# An antibody Fv against a bacterial four helix bundle protein

A proline, set among charged side chains on a helical surface, is the most distinctive residue of this site. The target is a bacterial four helix bundle protein, and the binder is an antibody Fv. All structures and outcomes here are a structural model's predictions, plausible but unverified by experiment.

Target: MNEKTDQLSDRLLDFAVEVIKITDALPNTVAGRHVGGQLIRAGTSCGSNYEEACGAESRSDFAHKMSIVLKEVKESRFWLRLISRTEMLTPNRTEPVQDECQELCAMVAKSILTAKRRRSSD

Starting Fv: VH: EVQLQQSGAELVKPGASVKLSCTASGFTIIDYPIHWVKQRPEQGLEWIGRINPGEGETKYDPKFQGKATITADTSSNSAYLQLSSLTSEDTAVYYCSRRESFRGLAYWGQGTLVTVSA VL: DIQMTQSPSSLSASLGGKVTITCKASQDVGQYLAWYQHKPGKGPRLLIHYASRLQPGIPSRFSGSGSGRDYSFSISNLEPEDIATYYCLQRLSGYTFGGGTKLEIK

Predicted complex (target, then binder):
């Protein structure tokens, strides 16, 4: 409920903080600047879109807004994996952020499925 | 509330295998990797490995490669640790744990004692 | 693989006193360093994460500091309930515990 909502909001905020640290550490190259720009946009958008989802007017509206959150989390996952495979940073540097990103993907996806679950008596 | 309930103590013979269980309540293991940690008297804590629920991916500390096998059953909301070819060095308390975001291993089961005795 | 060297292996201290435990990593762990309390018969208890941040409900007499490869953990105003073994854990890459420090109160 409210405690779970606050907890996910805090996780997404902490994720955004770590994304910013990653992007600040990227090399000042064409690839570093491009990937950094993409990652920082996606990674900071996860939490902001979740705050909008928390204001949803129905389960259907919540599920829609949460799928936007999921899109941003999955995009962030892609850019983090790209950083690792291109070795723009040492593989260790992104590992904690990739682990959290994977967990957030699963959590947000489950929230969407739960909200879409058909239930007339709720 | 988040809880991890582990299976009971095991008394096993050298060379055998044992399978320990860890059942989650208050969350689903789909959302969170389950970790396993070994504690021997006088030896401290050792991380064994974890299973990532999304892809079923496992990762092990090299010392436990070939010794430990971690599996999960999402329908029972449980993770398992199998230990093979048991020796006296496998006598220990085994913990399951769940990570809390960037805060580390925050939730722990009560532990399962495995005693390997001839 | 990241190695963690924890010192000392044991401590004896008086009630109301202060103790300090250190962990040194074989490489920079980027403050992905936690401290745990472990008592027999119970699962470990997370005290401090991200090198210095207290977990909710943990008394402020516990503290952590450090960066890079070098980390410290302190307990001030020691109480009888602090009798335990304490561990650091790095989780930047994999998970590596320090060797532990047994704390006794004399």
């Amino acid at each position: 409920m409210n405690e779970k909502t606050d907890q996910l909001s805090d996780r997404l905020l902490d994720f955004a903080v770590e994304v910013i640290k990653i992007t600040d550490a990227l090399p000042n190259t064409v690839a570093g600047r491009h990937v950094g720009g993409q990652l920082i946009r996606a990674g900071t958008s996860c939490g902001s879109n979740y705050e909008e989802a928390c204001g949803a007017e129905s389960r259907s509206d919540f599920a829609h807004k949460m799928s936007i959150v999921l899109k941003e989390v999955k995009e962030s996952r892609f850019w983090l994996r790209l950083i690792s495979r291109t070795e723009m940073l040492t593989p260790n540097r992104t590992e904690p952020v990739q682990d959290e990103c994977q967990e957030l993907c699963a959590m947000v996806a489950k929230s969407i499925l739960t909200a879409k679950r058909r239930r007339s008596s709720d | 509330e988040v809880q991890l309930q582990q299976s009971g103590a095991e008394l096993v013979k050298p060379g055998a295998s044992v399978k320990l269980s860890c059942t989650a309540s208050g969350f689903t293991i789909i959302d969170y990797p389950i970790h396993w940690v070994k504690q021997r008297p006088e030896q401290g804590l050792e991380w064994i490995g974890r299973i990532n629920p999304g892809e079923g991916e496992t990762k092990y500390d090299p010392k436990f490669q070939g010794k430990a096998t971690i599996t999960a059953d999402t329908s029972s909301n449980s993770a398992y640790l199998q230990l093979s070819s048991l020796t006296s060095e496998d006598t220990a308390v085994y913990y399951c744990s769940r990570r809390e975001s960037f805060r580390g291993l925050a939730y722990w089961g009560q532990g399962t004692l495995v005693t390997v005795s001839a | 693989d990241i190695q963690m060297t924890q010192s000392p292996s044991s401590l004896s201290a008086s009630l109301g006193g202060k103790v300090t435990i250190t962990c040194k990593a074989s490489q920079d762990v980027g403050q992905y360093l936690a401290w745990y309390q472990h008592k027999p018969g119970k699962g470990p208890r997370l005290l401090i994460h991200y090198a210095s941040r207290l977990q909710p409900g943990i008394p402020s007499r516990f503290s952590g500091s450090g960066s890079g490869r070098d980390y410290s953990f302190s307990i001030s105003n020691l109480e009888p309930e602090d009798i335990a073994t304490y561990y650091c854990l790095q989780r930047l890459s994999g998970y590596t515990f320090g060797g532990g420090t047994k704390l006794e109160i004399k």

H: and L: mark the binder's heavy and light chains, and unprefixed residues belong to the target. Numbering is sequential along each chain. Each variant is built on the incumbent, the best design so far, and compared with it.

## CDR-H3 and its neighbours

Of the starting design and a variant with tryptophan in place of H:Phe102 and phenylalanine in place of L:Tyr50, the better predicted binder is by far the starting design. There, H:Phe102 lies against Asp14, Phe15, Glu18, Pro96, Val97 and Glu100, while L:Tyr50 hydrogen-bonds to Lys21. The variant has no reliable placement. The larger ring may not fit, and phenylalanine lacks tyrosine's hydroxyl.

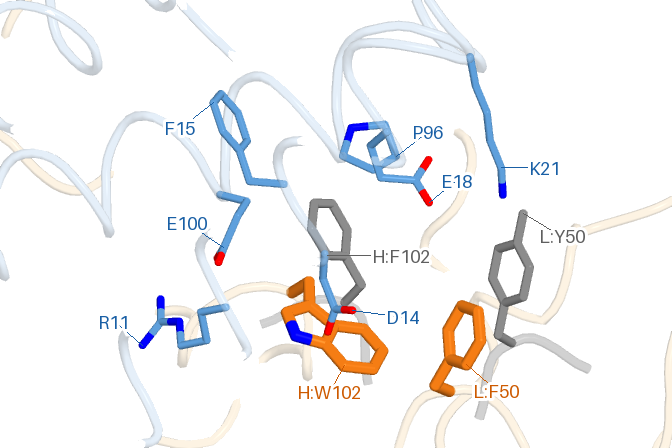
Tryptophan replaces H:Phe102 and phenylalanine replaces L:Tyr50 near Phe15, Lys21 and Pro96, with old side chains gray, new ones orange and target residues blue. Throughout, dashed lines are the polar contacts of just the one model drawn; some don't hold up in repeat predictions, and the text doesn't count them.

With aspartate in place of both H:Gly54 and H:Ser101, predicted affinity falls sharply. The glycine has no steady contact, but the serine rests against Arg11 and hydrogen-bonds to Glu100. The variant's position is unresolved, and a carboxylate beside Glu100 would plausibly be repelled.

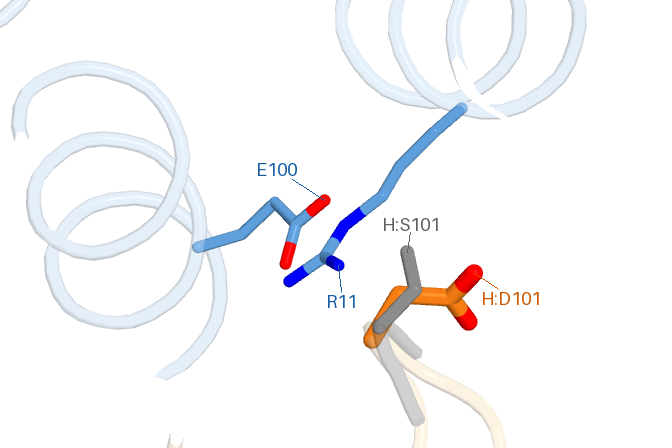
Aspartate replaces H:Ser101 near Arg11 and Glu100.

If phenylalanine in place of H:Tyr32, tryptophan in place of H:Arg99 and tyrosine in place of L:Ser93 are tested together, the variant should come out far behind. The original residues hydrogen-bond to Arg11, form salt bridges with Glu100 and Glu103, and hydrogen-bond to Asn92 and Glu95, respectively. No dependable complex emerges, perhaps because so much polar pairing is disturbed at once.

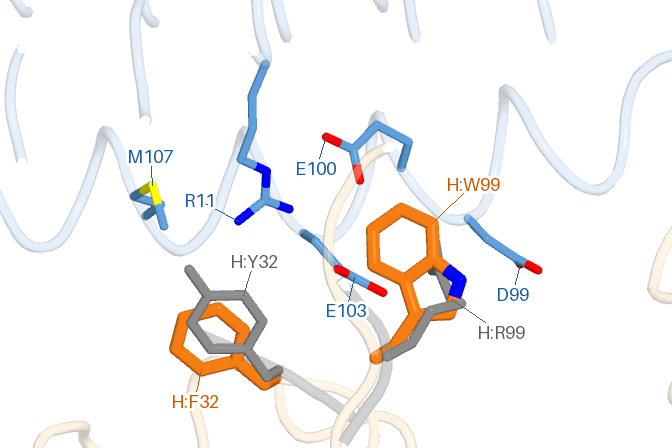
Tryptophan at H:99 and phenylalanine at H:32 are laid onto the earlier pose near Arg11, Glu100 and Glu103.

One would expect lysine in place of H:Ser101, with methionine in place of L:Leu92, to weaken binding greatly. The model cannot place this variant with confidence. Lysine could complement Glu100, but is long for the serine's spot and would sit near Arg11. The change to the leucine, which contacts Pro96, may also matter.

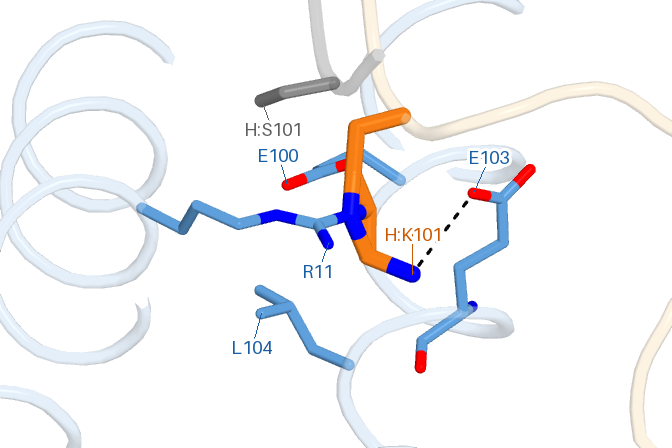
Lysine replaces H:Ser101 near Arg11, Glu100 and Glu103.

Against a variant with leucine in place of both H:Tyr32 and H:Ser101 and asparagine in place of L:Gly94, the incumbent is much the better predicted binder. The glycine only grazes Glu95, but neither leucine can reproduce the side-chain hydrogen bonds to Arg11 and Glu100. This is a possible cause, though no trustworthy structure supports it.

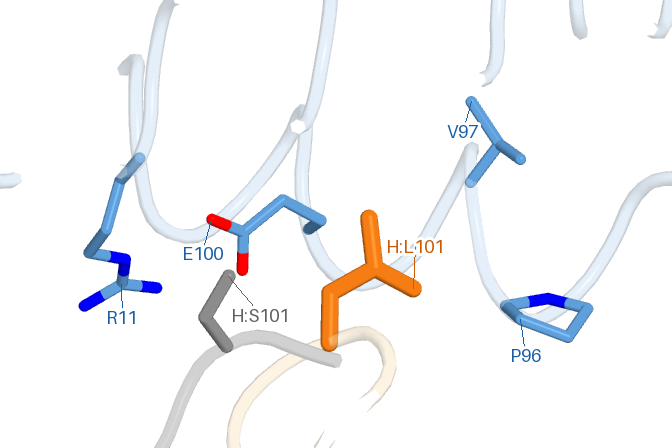
Leucine replaces H:Ser101 near Arg11 and Glu100.

The binder next takes valine in place of H:Phe102, isoleucine in place of L:Arg91 and lysine in place of L:Ser93, and its computed affinity drops steeply. Its orientation is uncertain. Valine probably covers too little of the phenylalanine's patch, although the arginine's salt bridge to Asp99 and the serine's hydrogen bonds are also at stake.

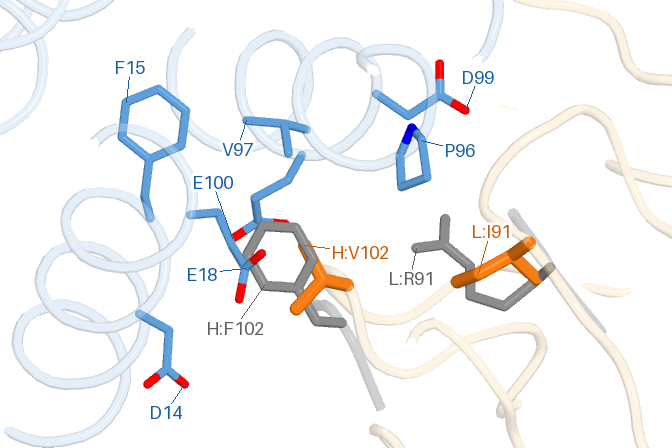
Valine replaces H:Phe102 and isoleucine replaces L:Arg91 near Phe15, Pro96 and Asp99.

Tested with glycine in place of H:Pro33 and aspartate in place of both H:Glu100 and H:Phe102, the binder should trail the incumbent badly. The proline contacts Glu103, and the glutamate hydrogen-bonds to Gln7. No credible arrangement is found. Aspartate at H:102 seems especially ill-suited, putting negative charge among Asp14, Glu18 and Glu100.

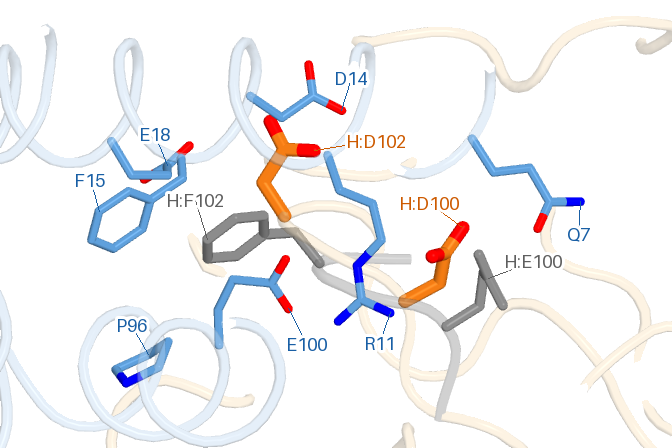
Aspartates replace H:Phe102 and H:Glu100 near Gln7, Asp14, Glu18 and Glu100.

One would expect a variant with histidine in place of H:Phe102 and tryptophan in place of L:Leu92 to bind far more weakly. Both original residues contact Pro96, and the variant finds no settled position. Histidine may be too polar for Phe15 and Val97, or tryptophan too bulky beside the proline.

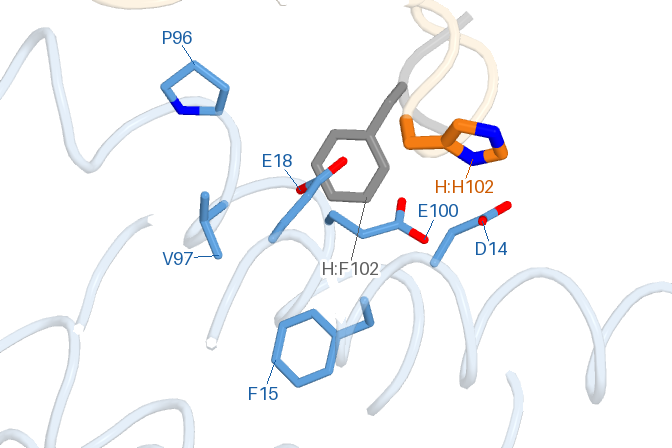
Histidine replaces H:Phe102 near Phe15, Pro96 and Val97.

## CDR-L3 beside Asn92 and Pro96

Of the incumbent and a variant with phenylalanine in place of L:Arg91 and alanine in place of L:Leu92, the better predicted binder is the variant. The phenylalanine only brushes Pro96 and gives up the Asp99 salt bridge, while the alanine contacts Asn92 instead of Pro96. The L:Asp28 backbone gains a hydrogen bond to Asn92, and L:Tyr32 and L:Tyr50 settle against Glu18.

Better light-chain seating may outweigh the other losses: salt bridges from H:Asp31 to Lys110 and H:Arg99 to Glu100, and the L:Ser93 hydrogen bond to Asn92. Both mutations carry forward in the new incumbent.

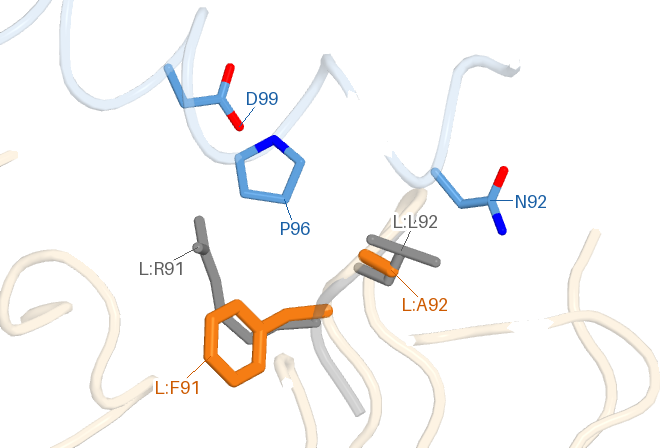
Alanine replaces L:Leu92 and phenylalanine replaces L:Arg91 near Asn92, Pro96 and Asp99.

With leucine in place of H:Tyr32, aspartate in place of H:Glu100 and glutamate in place of L:Ala92, predicted affinity falls a long way. The leucine meets Glu103 where the tyrosine lay against Arg11 and Met107. The aspartate merely grazes Arg11, and the glutamate only skims Asn92, Arg93 and Pro96.

L:Ser93 regains its bond to Asn92, but L:Asp28 loses its own, H:Arg99 loses Glu103 and L:Tyr50 leaves Glu18. Both chains appear less well seated.

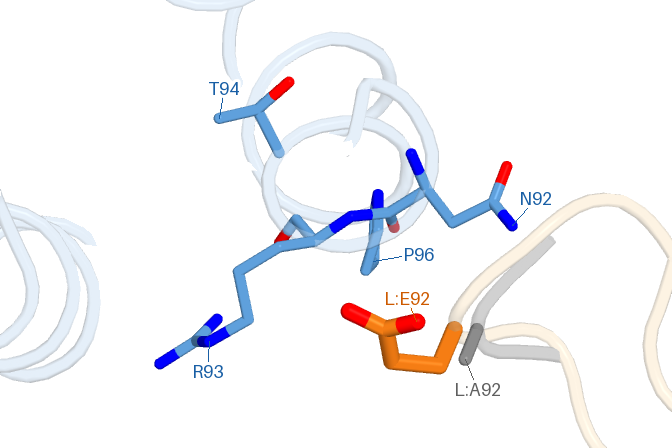
Glutamate replaces L:Ala92 near Asn92, Arg93 and Pro96.

## The loops around Asp14 and Glu18

If aspartate in place of H:Glu55 and histidine in place of H:Phe102 are tested, the variant should finish far behind. It cannot be positioned reliably. The shorter acid may miss the glutamate's hydrogen bond to Gln102, but histidine now features in two heavy losses with different partners, suggesting that H:102 prefers a nonpolar ring.

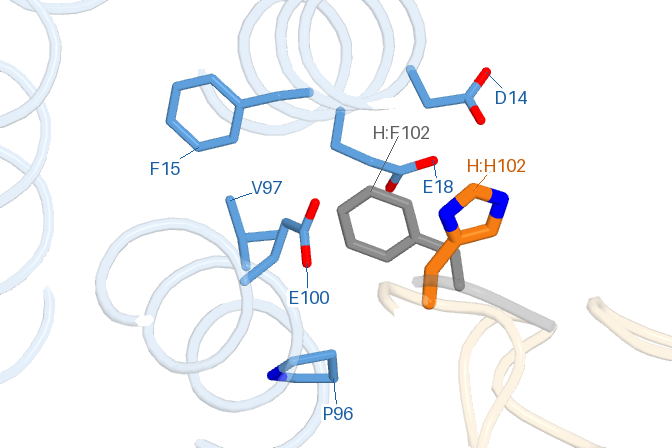
Histidine replaces H:Phe102 near Asp14, Phe15, Glu18 and Pro96.

One would expect lysine in place of H:Ser101, with arginine in place of L:Tyr32, to give much weaker binding. The serine hydrogen-bonds to Glu100, while the tyrosine hydrogen-bonds to Glu18 and lies against it and Pro96. The variant's binding mode is undefined, so positive charge near these acids seems a poor substitute for fit.

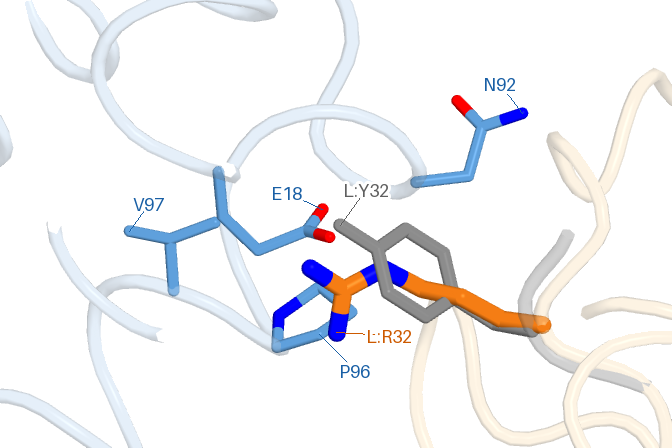
Arginine at L:32 is laid onto the earlier pose near Glu18 and Pro96.

## The Asp99 to Met107 stretch and its surroundings

Between the incumbent and a variant with arginine in place of H:Asp31 and tyrosine in place of L:Phe91, the predictions favor the incumbent. The arginine contacts Ala106 where the aspartate met Met107, and the tyrosine touches Pro96 as lightly as before. H:Arg99 gains a hydrogen bond to the Asp99 backbone, but L:Tyr32 loses its packing against Glu18. These small exchanges do not clearly explain the decline.

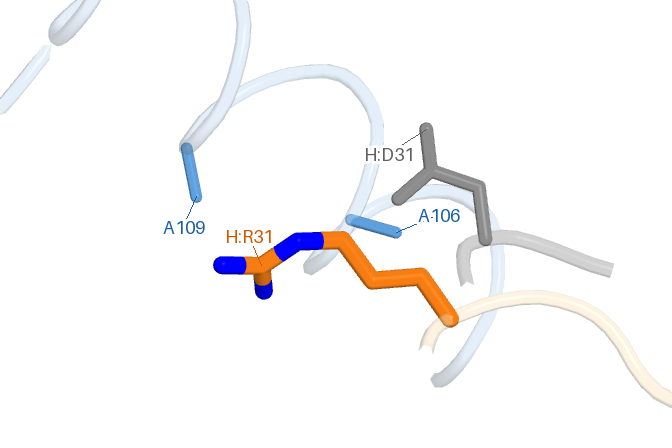
Arginine replaces H:Asp31 near Ala106 and Ala109, with the old binder laid onto the new pose.

The binder then takes alanine in place of H:Gly54, valine in place of H:Lys59 and lysine in place of H:Arg99, and its predicted affinity rises. The alanine brushes Ala106, the valine gives up faint contacts with Glu95 and Asp99, and the salt bridge from H:99 moves from Glu103 to Glu100.

H:Ser101 switches its hydrogen bond from Glu100 to Asp14, the H:Gly26 backbone bonds to Gln7, and H:Glu55 meets Ala106. These heavy-chain gains may offset the packing that L:Tyr32 and L:Tyr50 lose at Glu18. All three mutations carry forward, with none individually credited.

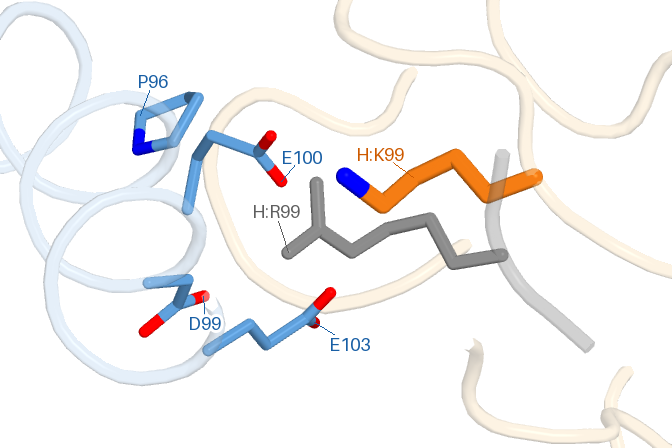
Lysine replaces H:Arg99 near Asp99, Glu100 and Glu103.

A variant with threonine in place of H:Pro33 and valine in place of L:Tyr32 should come out behind the incumbent. The threonine contacts Asp99 instead of Glu103. The valine only skims Glu18 and Lys21, lacking the tyrosine's hydrogen bond and its contact with Pro96, which may be the main cost.

The Fv also shifts. H:Asp31 reaches Ala106, H:Tyr32 meets Glu103 and H:Asn52 bonds to Gln102, while heavy-chain contacts with Gln7, Arg11 and Lys110 are lost.

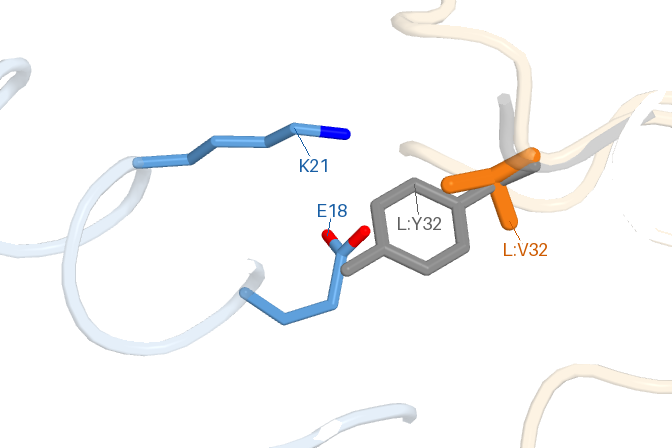
Valine replaces L:Tyr32 near Glu18 and Lys21, with the old binder laid onto the new pose.

One would expect aspartate in place of H:Asn52, isoleucine in place of H:Ser101 and threonine in place of L:Ser93 to weaken binding severely. The original residues graze Glu103, hydrogen-bond to Asp14 and hydrogen-bond to Glu95, respectively. No convincing complex forms. Every replacement of H:Ser101 has accompanied a large loss, suggesting a need for a small hydroxyl, though none was tested alone.

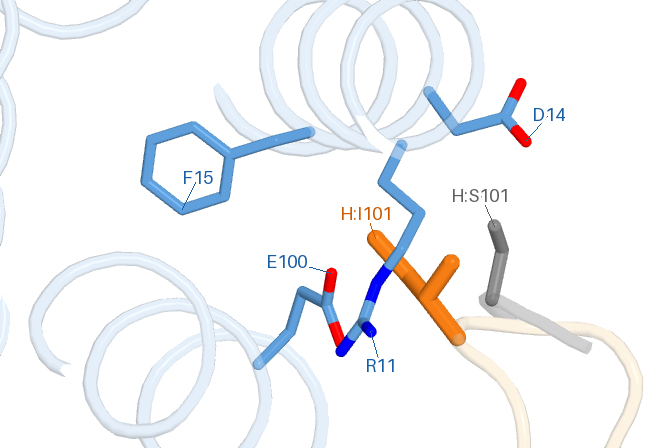
Isoleucine replaces H:Ser101 near Arg11, Asp14 and Glu100.

Of the incumbent and a variant with leucine in place of H:Pro53, arginine in place of H:Lys99 and phenylalanine in place of L:Gly30, the better predicted binder is the variant. H:53 stays clear of the target. The restored arginine trades lysine's Glu100 salt bridge for bridges to Asp99 and Glu103, and hydrogen-bonds to the Pro96 backbone. The phenylalanine lies against Asn92 and Arg93, where glycine offered no steady contact.

The Fv shifts, with H:Asp31 meeting Ala106, H:Tyr32 meeting Glu103 and H:Ser101 meeting Arg11, while H:Gly26, H:Ile30 and the H:Asp31 backbone lose their partners. A similar shift accompanied an earlier loss, so the new side-chain contacts are the likelier benefit. All three mutations are kept.

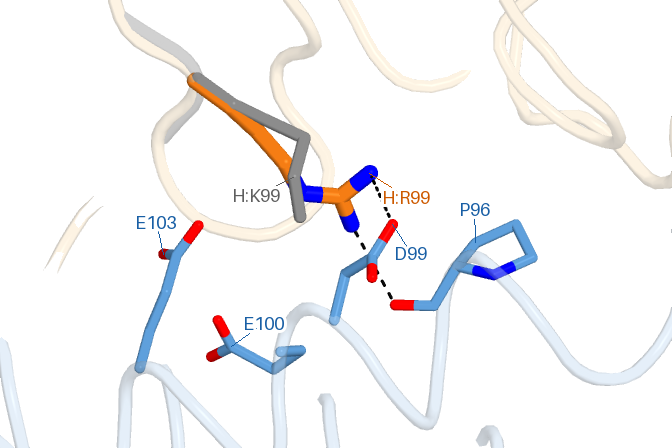
Arginine replaces H:Lys99 near Pro96, Asp99 and Glu103, with the old binder laid onto the new pose.

## The whole interface

This last variant is the best overall, predicted to bind far better than the start, with a confidently modelled interface. Its net changes are H:Leu53, H:Ala54, H:Val59, L:Phe30, L:Phe91 and L:Ala92.

Final Fv: VH: EVQLQQSGAELVKPGASVKLSCTASGFTIIDYPIHWVKQRPEQGLEWIGRINLAEGETVYDPKFQGKATITADTSSNSAYLQLSSLTSEDTAVYYCSRRESFRGLAYWGQGTLVTVSA VL: DIQMTQSPSSLSASLGGKVTITCKASQDVFQYLAWYQHKPGKGPRLLIHYASRLQPGIPSRFSGSGSGRDYSFSISNLEPEDIATYYCLQFASGYTFGGGTKLEIK

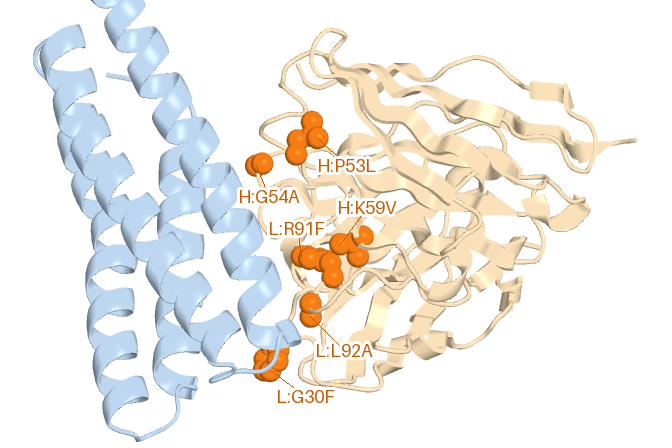
The final complex shows the target in pale blue, the binder in pale orange and side chains that differ from the start as orange spheres.

## What this target wants

The predictions favor phenylalanine at H:102, against Pro96, Val97 and the surrounding acids, with serine beside it at H:101. They favor a positive side chain at H:99 facing Asp99, Glu100 and Glu103. Both lysine and arginine feature in improved variants, and arginine makes the broader network.

On the light chain, they favor tyrosines at L:32 and L:50 for hydrogen bonds to Glu18 and Lys21, and phenylalanine at L:30 with a small L:92 around Asn92 and Arg93. At the edges, the final model pairs H:Glu55 with Arg81 and L:Arg53 with Asp14.

The predictions argue against enlarging or charging H:101, replacing the H:102 ring, or removing the tyrosine at position 32 of either chain. Not every salt bridge needs saving, since the Fv improves while giving up that of L:Arg91. Because every variant combines mutations, each single-position preference remains an inference.